The starting design was a 63-residue minibinder that lay along an exposed strand of its target, a CoA pyrophosphatase from Alteromonadaceae.

Target sequence: MQKAEFLARFHSAPPLQPVPDHPLRKSGRSAAVLIPVVTHSNAISVLFTERAKHLKHHPGQVSFPGGKHEPDDPSLAHTAKREAWEEIALPDSHISIIGQLPPYRTISGFAMTAFVATVEPGFTLIPDGNEVSNTFEVPLSYLIKPEHYQTEYITRAGHTYPVYFIPWQDKMIWGATAALMNSLASIFTDNA

Starting binder sequence: MKFKYKNFTAKLEKDEKGNKIAILFYKGKEIASLSLKNLSSIKFDDKKIILQSLIKDFEFELE

Backbone model:
Amino acid sequence: MQKAEFLARFHSAPPLQPVPDHPLRKSGRSAAVLIPVVTHSNAISVLFTERAKHLKHHPGQVSFPGGKHEPDDPSLAHTAKREAWEEIALPDSHISIIGQLPPYRTISGFAMTAFVATVEPGFTLIPDGNEVSNTFEVPLSYLIKPEHYQTEYITRAGHTYPVYFIPWQDKMIWGATAALMNSLASIFTDNA
Amino acid sequence: MKFKYKNFTAKLEKDEKGNKIAILFYKGKEIASLSLKNLSSIKFDDKKIILQSLIKDFEFELE
């Protein structure tokens, strides 16, 4: 799939269903992530980060660039781009936000907004080293195939929710990151 | 396997059909379970990381 087809299908897709909320939500603190769709000349990929192992929460977890809204951020879209710069030095000049997914609420109490963006190739990434240890890209053609998703179920407070797992080489994409990717991938698995 | 973190514990068990599950406890009470049916190919260390992440997520909700 090339950039033009991706954009056409993303913009023509019917409204996506919200990711199922975890029943133990607390107050909705705002956070934003960037889903960076890198538009290589003959291929599209999605860019991921790997968290540093020393972090308090989710050490070593694969995620999208992102973080908490801060008072000086004029918007959540700015939050997503600022965090991408801080964590991996992804330059704003390469980022074109094309839309967002429905909000996702984490167990830890964040109302997470995921911004879908095309990213022009030709950048050099510099992981922070304190928060991010590595980055990697996965072909979109891999991420849209249902056979690459393993589903487990979490049961809490009488409610059962899916948890998705996407293995890629020696990496495991799961949790909120895999749920957001599954939501985006649903655009490309319908007869649209 | 048994895992403990503050007031949380986690145990790996099998259901009636022999499928693996993880059961999470807070202050001795079961608070959640996670099926592990389709994760048999996932390394033991990755399963531990998954359980630790779930426990830390629940920490914000319960404490």
């Amino acid at each position: 799939m090339q950039k033009a087809e991706f954009l056409a299908r993303f913009h023509s897709a019917p409204p996506l269903q919200p990711v199922p909320d975890h029943p133990l939500r607390k107050s909705g603190r705002s956070a934003a992530v960037l889903i960076p769709v890198v538009t290589h000349s003959n291929a599209i990929s999605v860019l991921f980060t790997e968290r540093a192992k020393h972090l308090k929460h989710h050490p070593g977890q694969v995620s999208f660039p992102g973080g908490k809204h801060e008072p000086d951020d004029p918007s959540l879209a700015h939050t997503a781009k600022r965090e991408a710069w801080e964590e991996i030095a992804l330059p704003d000049s390469h980022i074109s936000i094309i839309g967002q997914l429905p909000p996702y609420r984490t167990i830890s109490g964040f109302a997470m907004t995921a911004f879908v963006a095309t990213v022009e190739p030709g950048f050099t990434l510099i992981p922070d080293g304190n928060e991010v240890s590595n980055t990697f890209e996965v072909p979109l053609s891999y991420l849209i195939k249902p056979e690459h998703y393993q589903t487990e179920y979490i049961t809490r407070a009488g409610h059962t929710y899916p948890v998705y797992f996407i293995p890629w080489q020696d990496k495991m994409i799961w949790g909120a990151t895999a749920a957001l990717m599954n939501s985006l991938a649903s655009i490309f698995t319908d007869n649209a | 396997m048994k895992f403990k973190y503050k007031n949380f514990t986690a145990k790996l068990e099998k259901d009636e059909k022999g499928n693996k599950i993880a059961i999470l406890f807070y202050k001795g009470k079961e608070i959640a379970s996670l099926s592990l049916k389709n994760l048999s190919s996932i390394k033991f260390d990755d399963k531990k990381i998954i359980l630790q992440s779930l426990i830390k997520d629940f920490e914000f909700e319960l404490e």

The binder's fourth strand paired through S33 and S35 with target T155 and Y153, and the following loop hydrogen-bonded to target E152. Binder L39, I50 and L54 covered a hydrophobic patch formed by target I154, F165 and W174, while the helix ended near target R25, I107 and S108. All structures and outcomes described here were computed, not measured. Each variant was compared with the parent sequence, the best design up to that point, and all swaps were in the binder.

Given N38E+D57A+F60Y, the model expected diminished binding. Binder N38 had bonded to target T151 and E152, while D57 and F60 had rested against target I107 and S108. The variant could not be placed reliably, so the loss could not be traced to any one swap.

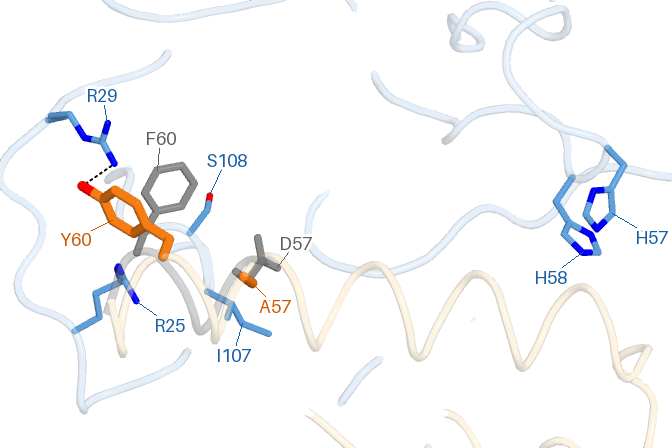
F60Y and D57A near target I107 and S108, with old side chains gray, new ones orange and target residues blue. Here and below, any dashes link polar atoms that lie close in one sampled model; some don't hold up in repeat predictions, and the text doesn't count them.

With D46H+E61L, predicted affinity rose. Binder D46 had made no lasting contact, whereas H46 bonded to the backbone of target D170 and lay against target K171 and M172. Removing a negative charge near that aspartate may have helped. Binder L61 stayed against target R25, with a backbone bond to it replacing one to target K26. Both swaps were carried forward.

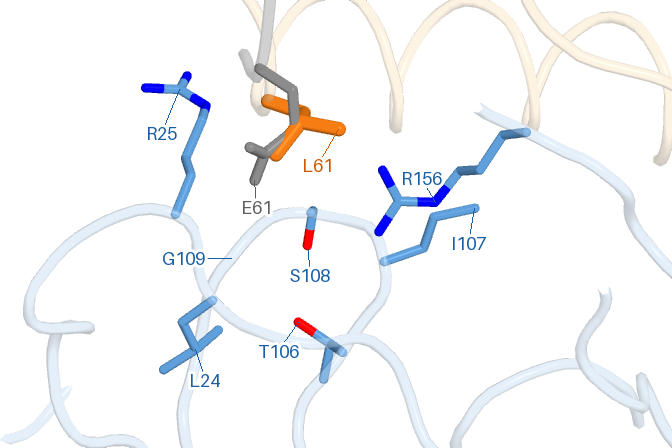
E61L beside target L24, R25 and S108.

In the S33V+L39Q+F60E variant, the predicted hold on the target was much weaker. Binder S33 had paired with target T155 through its backbone, L39 had leaned on target Q150, E152 and F165, and F60 on target S108 and F110. Two hydrophobic side chains had turned polar, but no dependable structure emerged to show which change mattered.

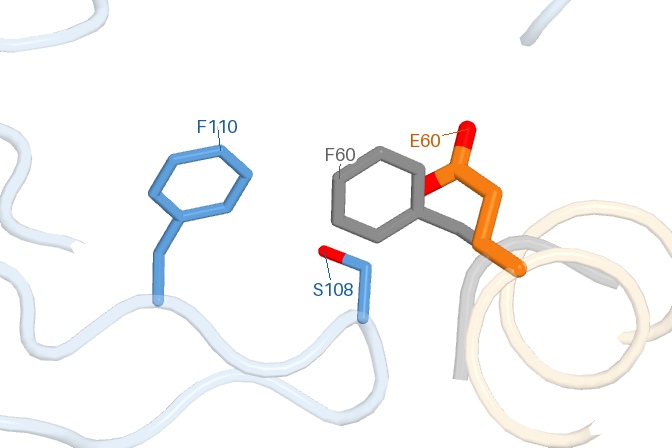
F60E with target S108 and F110.

The computed effect of L39Q+K43D+S53Y on binding was strongly negative. Besides replacing L39 again, it put an acid where binder K43 had grazed target D170, and a bulky ring where S53 had fitted against target Q61 and W174. Repulsion and crowding were both plausible, though the binder's position was uncertain.

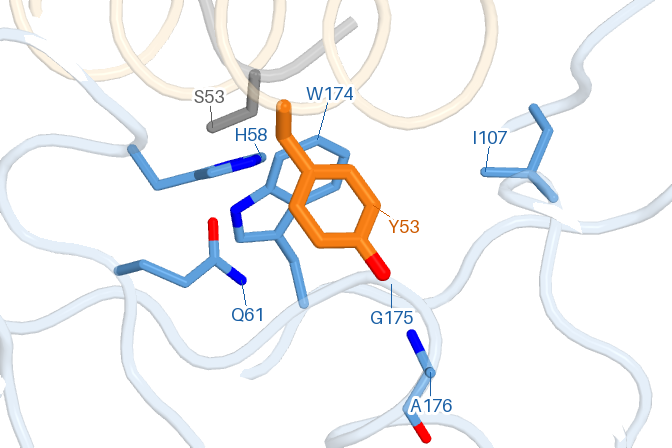
S53Y overlaid on the earlier pose, near target Q61 and W174.

The S35A+L39Y+I50V variant was predicted to bind far more weakly than the parent sequence. Alanine lacked the hydroxyl with which binder S35 had bonded to target E152 and Y153. The other swaps resized the side chains covering target F165 and W174. No trustworthy complex was available to separate these effects.

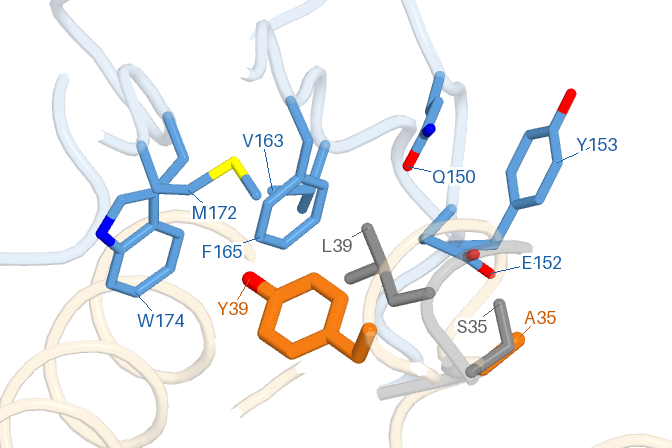
L39Y and S35A overlaid on the earlier pose, near target E152, Y153 and F165.

Following S35E+L54I+K56R, the target was expected to be bound far worse. Binder L54 had only brushed target I154, and binder K56 had engaged target H57 and H58. Glutamate at 35 would have faced target E152, a likely charge conflict, although the modelled placement was too doubtful to confirm it.

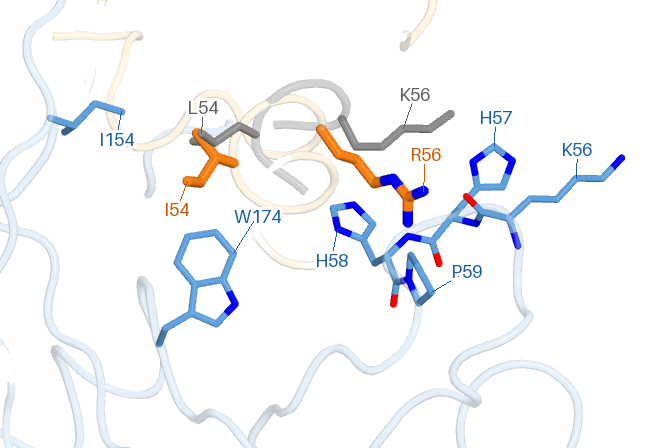
K56R and L54I overlaid on the earlier pose, near target H57, H58 and I154.

Given Y5K+I49V, the model expected greatly diminished binding. Binder Y5 had skimmed target H57, and K5 found no stable partner. Shortening binder I49 loosened its contact with target P59, and binder K56 lost touch with target H58. This suggested a poorer grip on that loop, though the changes seemed small for such a drop.

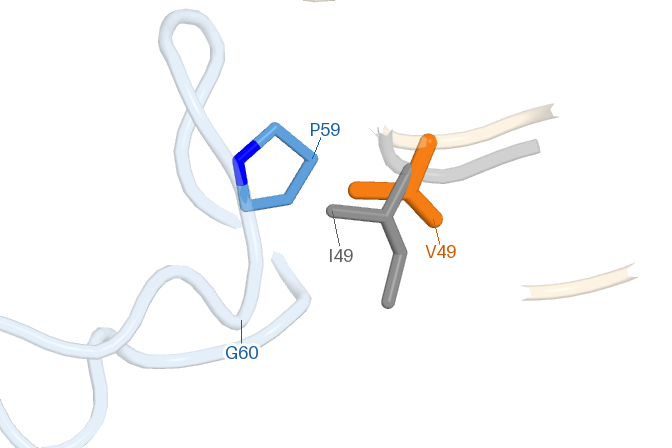
I49V next to target P59 and G60.

With L36V+D57E+L61M, predicted affinity fell sharply. Binder L36 and L61 had made backbone bonds to target E152 and R25, and D57 had sat against target I107. The swaps were chemically mild and the resulting complex unreliable, leaving the loss unexplained.

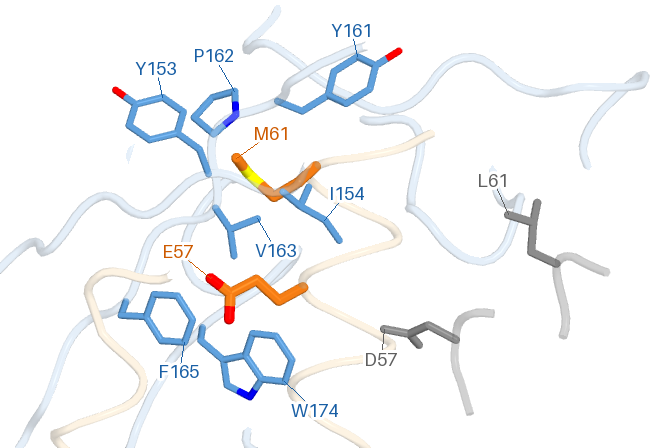
L61M and D57E overlaid on the earlier pose, with target Y153, I154, F165 and W174.

In the I31W+K43H+F60N variant, the modelled hold was weaker. Binder W31 settled against target R156, but H43 made no persistent contact, and N60 kept target S108 while giving up target F110. Binder H46 also came away from target K171 and M172, so the losses apparently outweighed the gains.

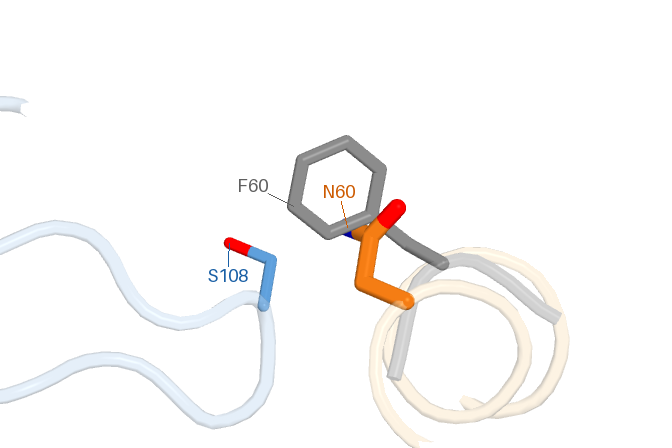
F60N beside target S108, with the old binder overlaid on the new pose.

The predicted effect of S33V+K43A+K56D on binding was positive. Binder V33 preserved the pairing with target T155, consistent with valine's preference for strands, and the small A43 nestled against target M172. Binder D56 stayed against target H57 and H58, now bonding to the backbone of the latter. Binder Y5 and K6 also gained bonds to that loop. All three swaps entered the parent sequence.

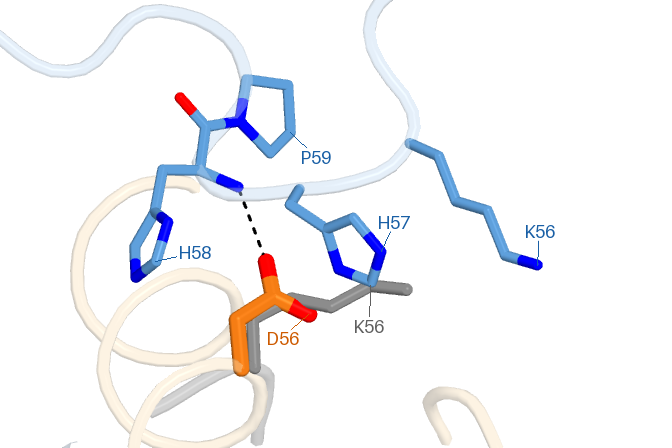
K56D against the target loop from K56 to P59.

The L24V+L39Q+I49V variant was computed to bind much more weakly than the parent sequence. Binder position 24 stayed out of the interface, and V49 retained only a glancing contact with target W174. Binder Q39 lost leucine's contacts with target E152 and F165, and neighbouring S40 let go of target Q150. The leucine probably anchored this binder loop.

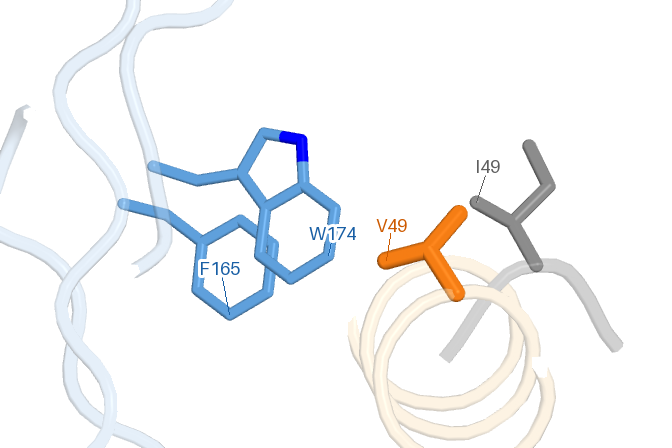
I49V with target F165 and W174, the old binder overlaid on the new pose.

Following Y5K+T9I+F60E, the target was predicted to be bound better. Binder F60 had touched only target S108, whereas E60 also reached target F110 and formed salt bridges with target R29 and K68, suggesting that this basic site suited an acid. Binder K5 kept its bond to the backbone of target K56 and added one to target H57, while position 9 remained out of contact. All three were kept. Y5K and F60E had each appeared in a losing variant, a reminder that a grouped result does not judge each swap.

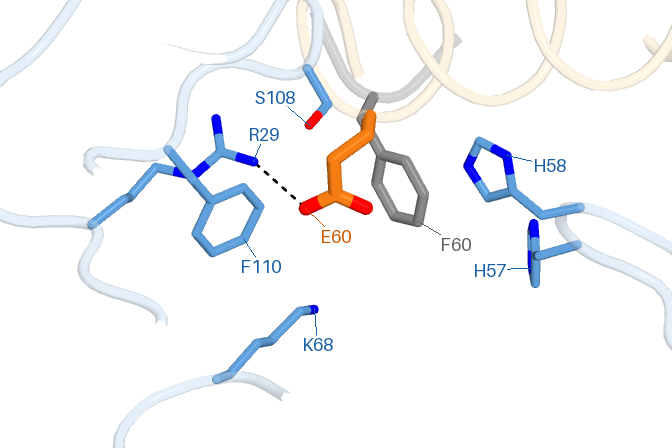
F60E among target R29, K68, S108 and F110.

Given I31P+S40T+Q52N, the model expected severely diminished binding. Binder T40 lost the bonds that serine had made to target Q150, while N52 still met target P59. Position 31 remained marginal to the interface, but proline, lacking a backbone NH, may have disturbed the pairing strand.

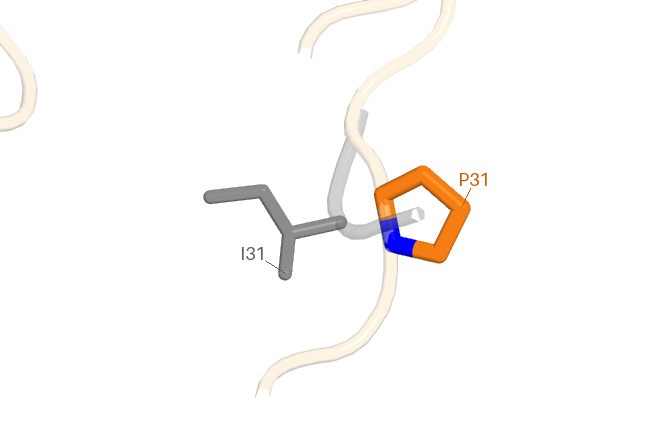
I31P, with no target residue close enough to be drawn.

With L24V+S35T+L61D, predicted affinity rose. Binder T35 kept serine's bonds to target E152 and Y153 while adding a branch suited to strands. Binder D61 traded leucine's packing against target R25 for a backbone bond there and a salt bridge with target R156, again matching an acid to basic surroundings. V24 made no lasting contact. This variant became the parent sequence.

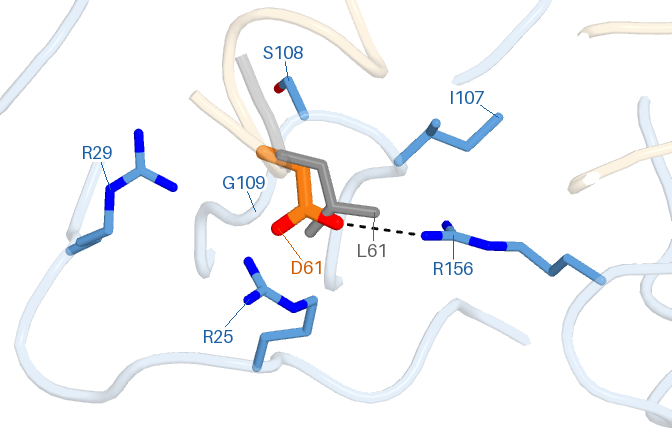
L61D near target R25, S108 and R156.

In the I31V+L36V+S53N variant, the computed hold was weaker. Binder V31 and V36 behaved much like the residues they replaced. N53 stayed against target W174 but exchanged serine's bond to target Q61 for one to the backbone of target P59. Binder I42 and I50 lost contact with target P167 and M172, hinting at a shifted helix.

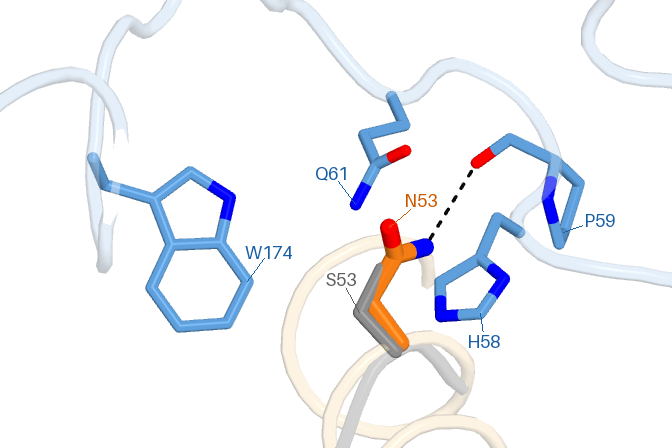
S53N among target H58, P59, Q61 and W174.

The modelled effect of K6G+T35D+D61L on binding was strongly negative. Binder position 6 had no regular partner before or after. D35 lost threonine's bonds to target E152 and Y153, plausibly repelled by the glutamate, and binder L36 lost its bond to target E152 too. Returning to L61 also removed the salt bridge with target R156.

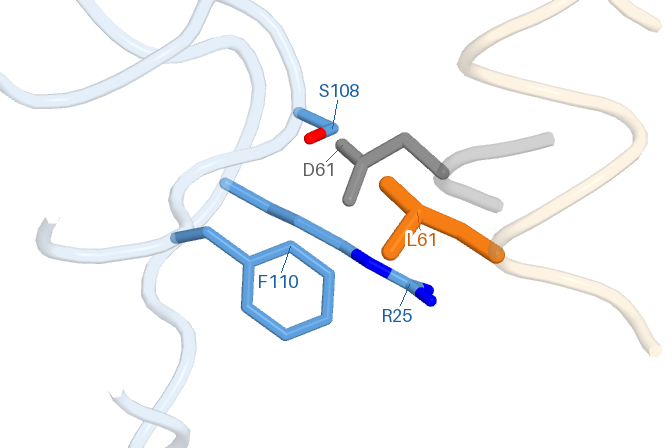
D61L near target R25, S108 and F110, with the old binder overlaid on the new pose.

The L34V+L36Q+S53A variant was predicted to bind far more weakly than the parent sequence. It shortened binder L34, which had covered target I154 and V163, made L36 polar beside target E152, and removed the S53 hydroxyl that had bonded to target Q61. Without a credible pose, the cause stayed open.

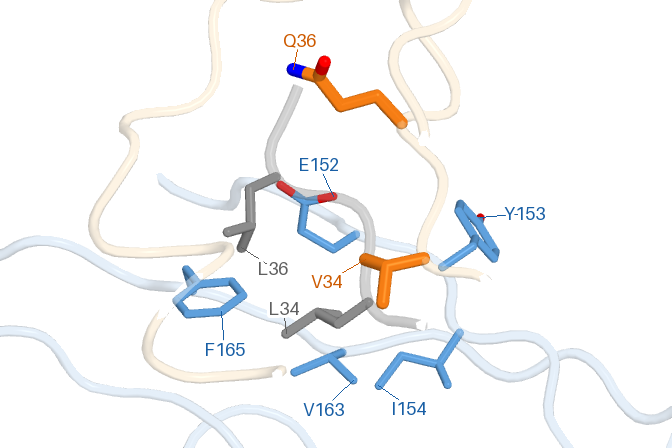
L34V and L36Q near target E152, I154 and V163.

The best design overall was the L24V+S35T+L61D variant, which differed from the start by Y5K+T9I+L24V+S33V+S35T+K43A+D46H+K56D+F60E+E61D. It was predicted to bind far better than the starting design, with a confidently modelled interface.

Final binder sequence: MKFKKKNFIAKLEKDEKGNKIAIVFYKGKEIAVLTLKNLSSIAFDHKKIILQSLIDDFEEDLE

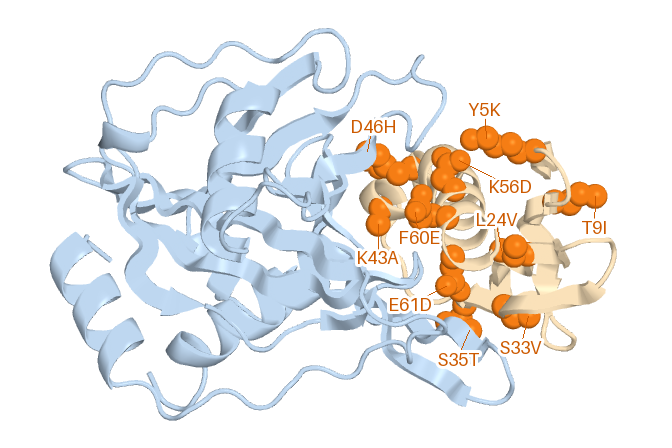
The final complex, with the target pale blue, the binder pale orange and side chains changed from the start as orange spheres.

The predictions favored a binder strand paired with target Y153 and T155, with serine or threonine at binder position 35 bonding to target E152. Beside it, they favored hydrophobic L34, L39 and I50 over target I154, V163, F165 and W174, with binder I49 near target G60. Small hydroxyl side chains at binder 40 and 53 suited target Q150 and Q61. Binder A43 and H46 fitted around target M172, and binder K5 and D56 held the loop around target H57. At the helix end, the predictions favored acids at binder 60 and 61, facing target R29, K68 and R156.

They disfavored variants with an acid or alanine at binder 35, glutamine or tyrosine at 39, valine at 49 or 50, or replacements at 31, 36, 53 or 57. Since no swap was tested alone, these preferences remained inferences, best supported where recurring outcomes agreed with visible changes in contact, as at positions 35 and 39.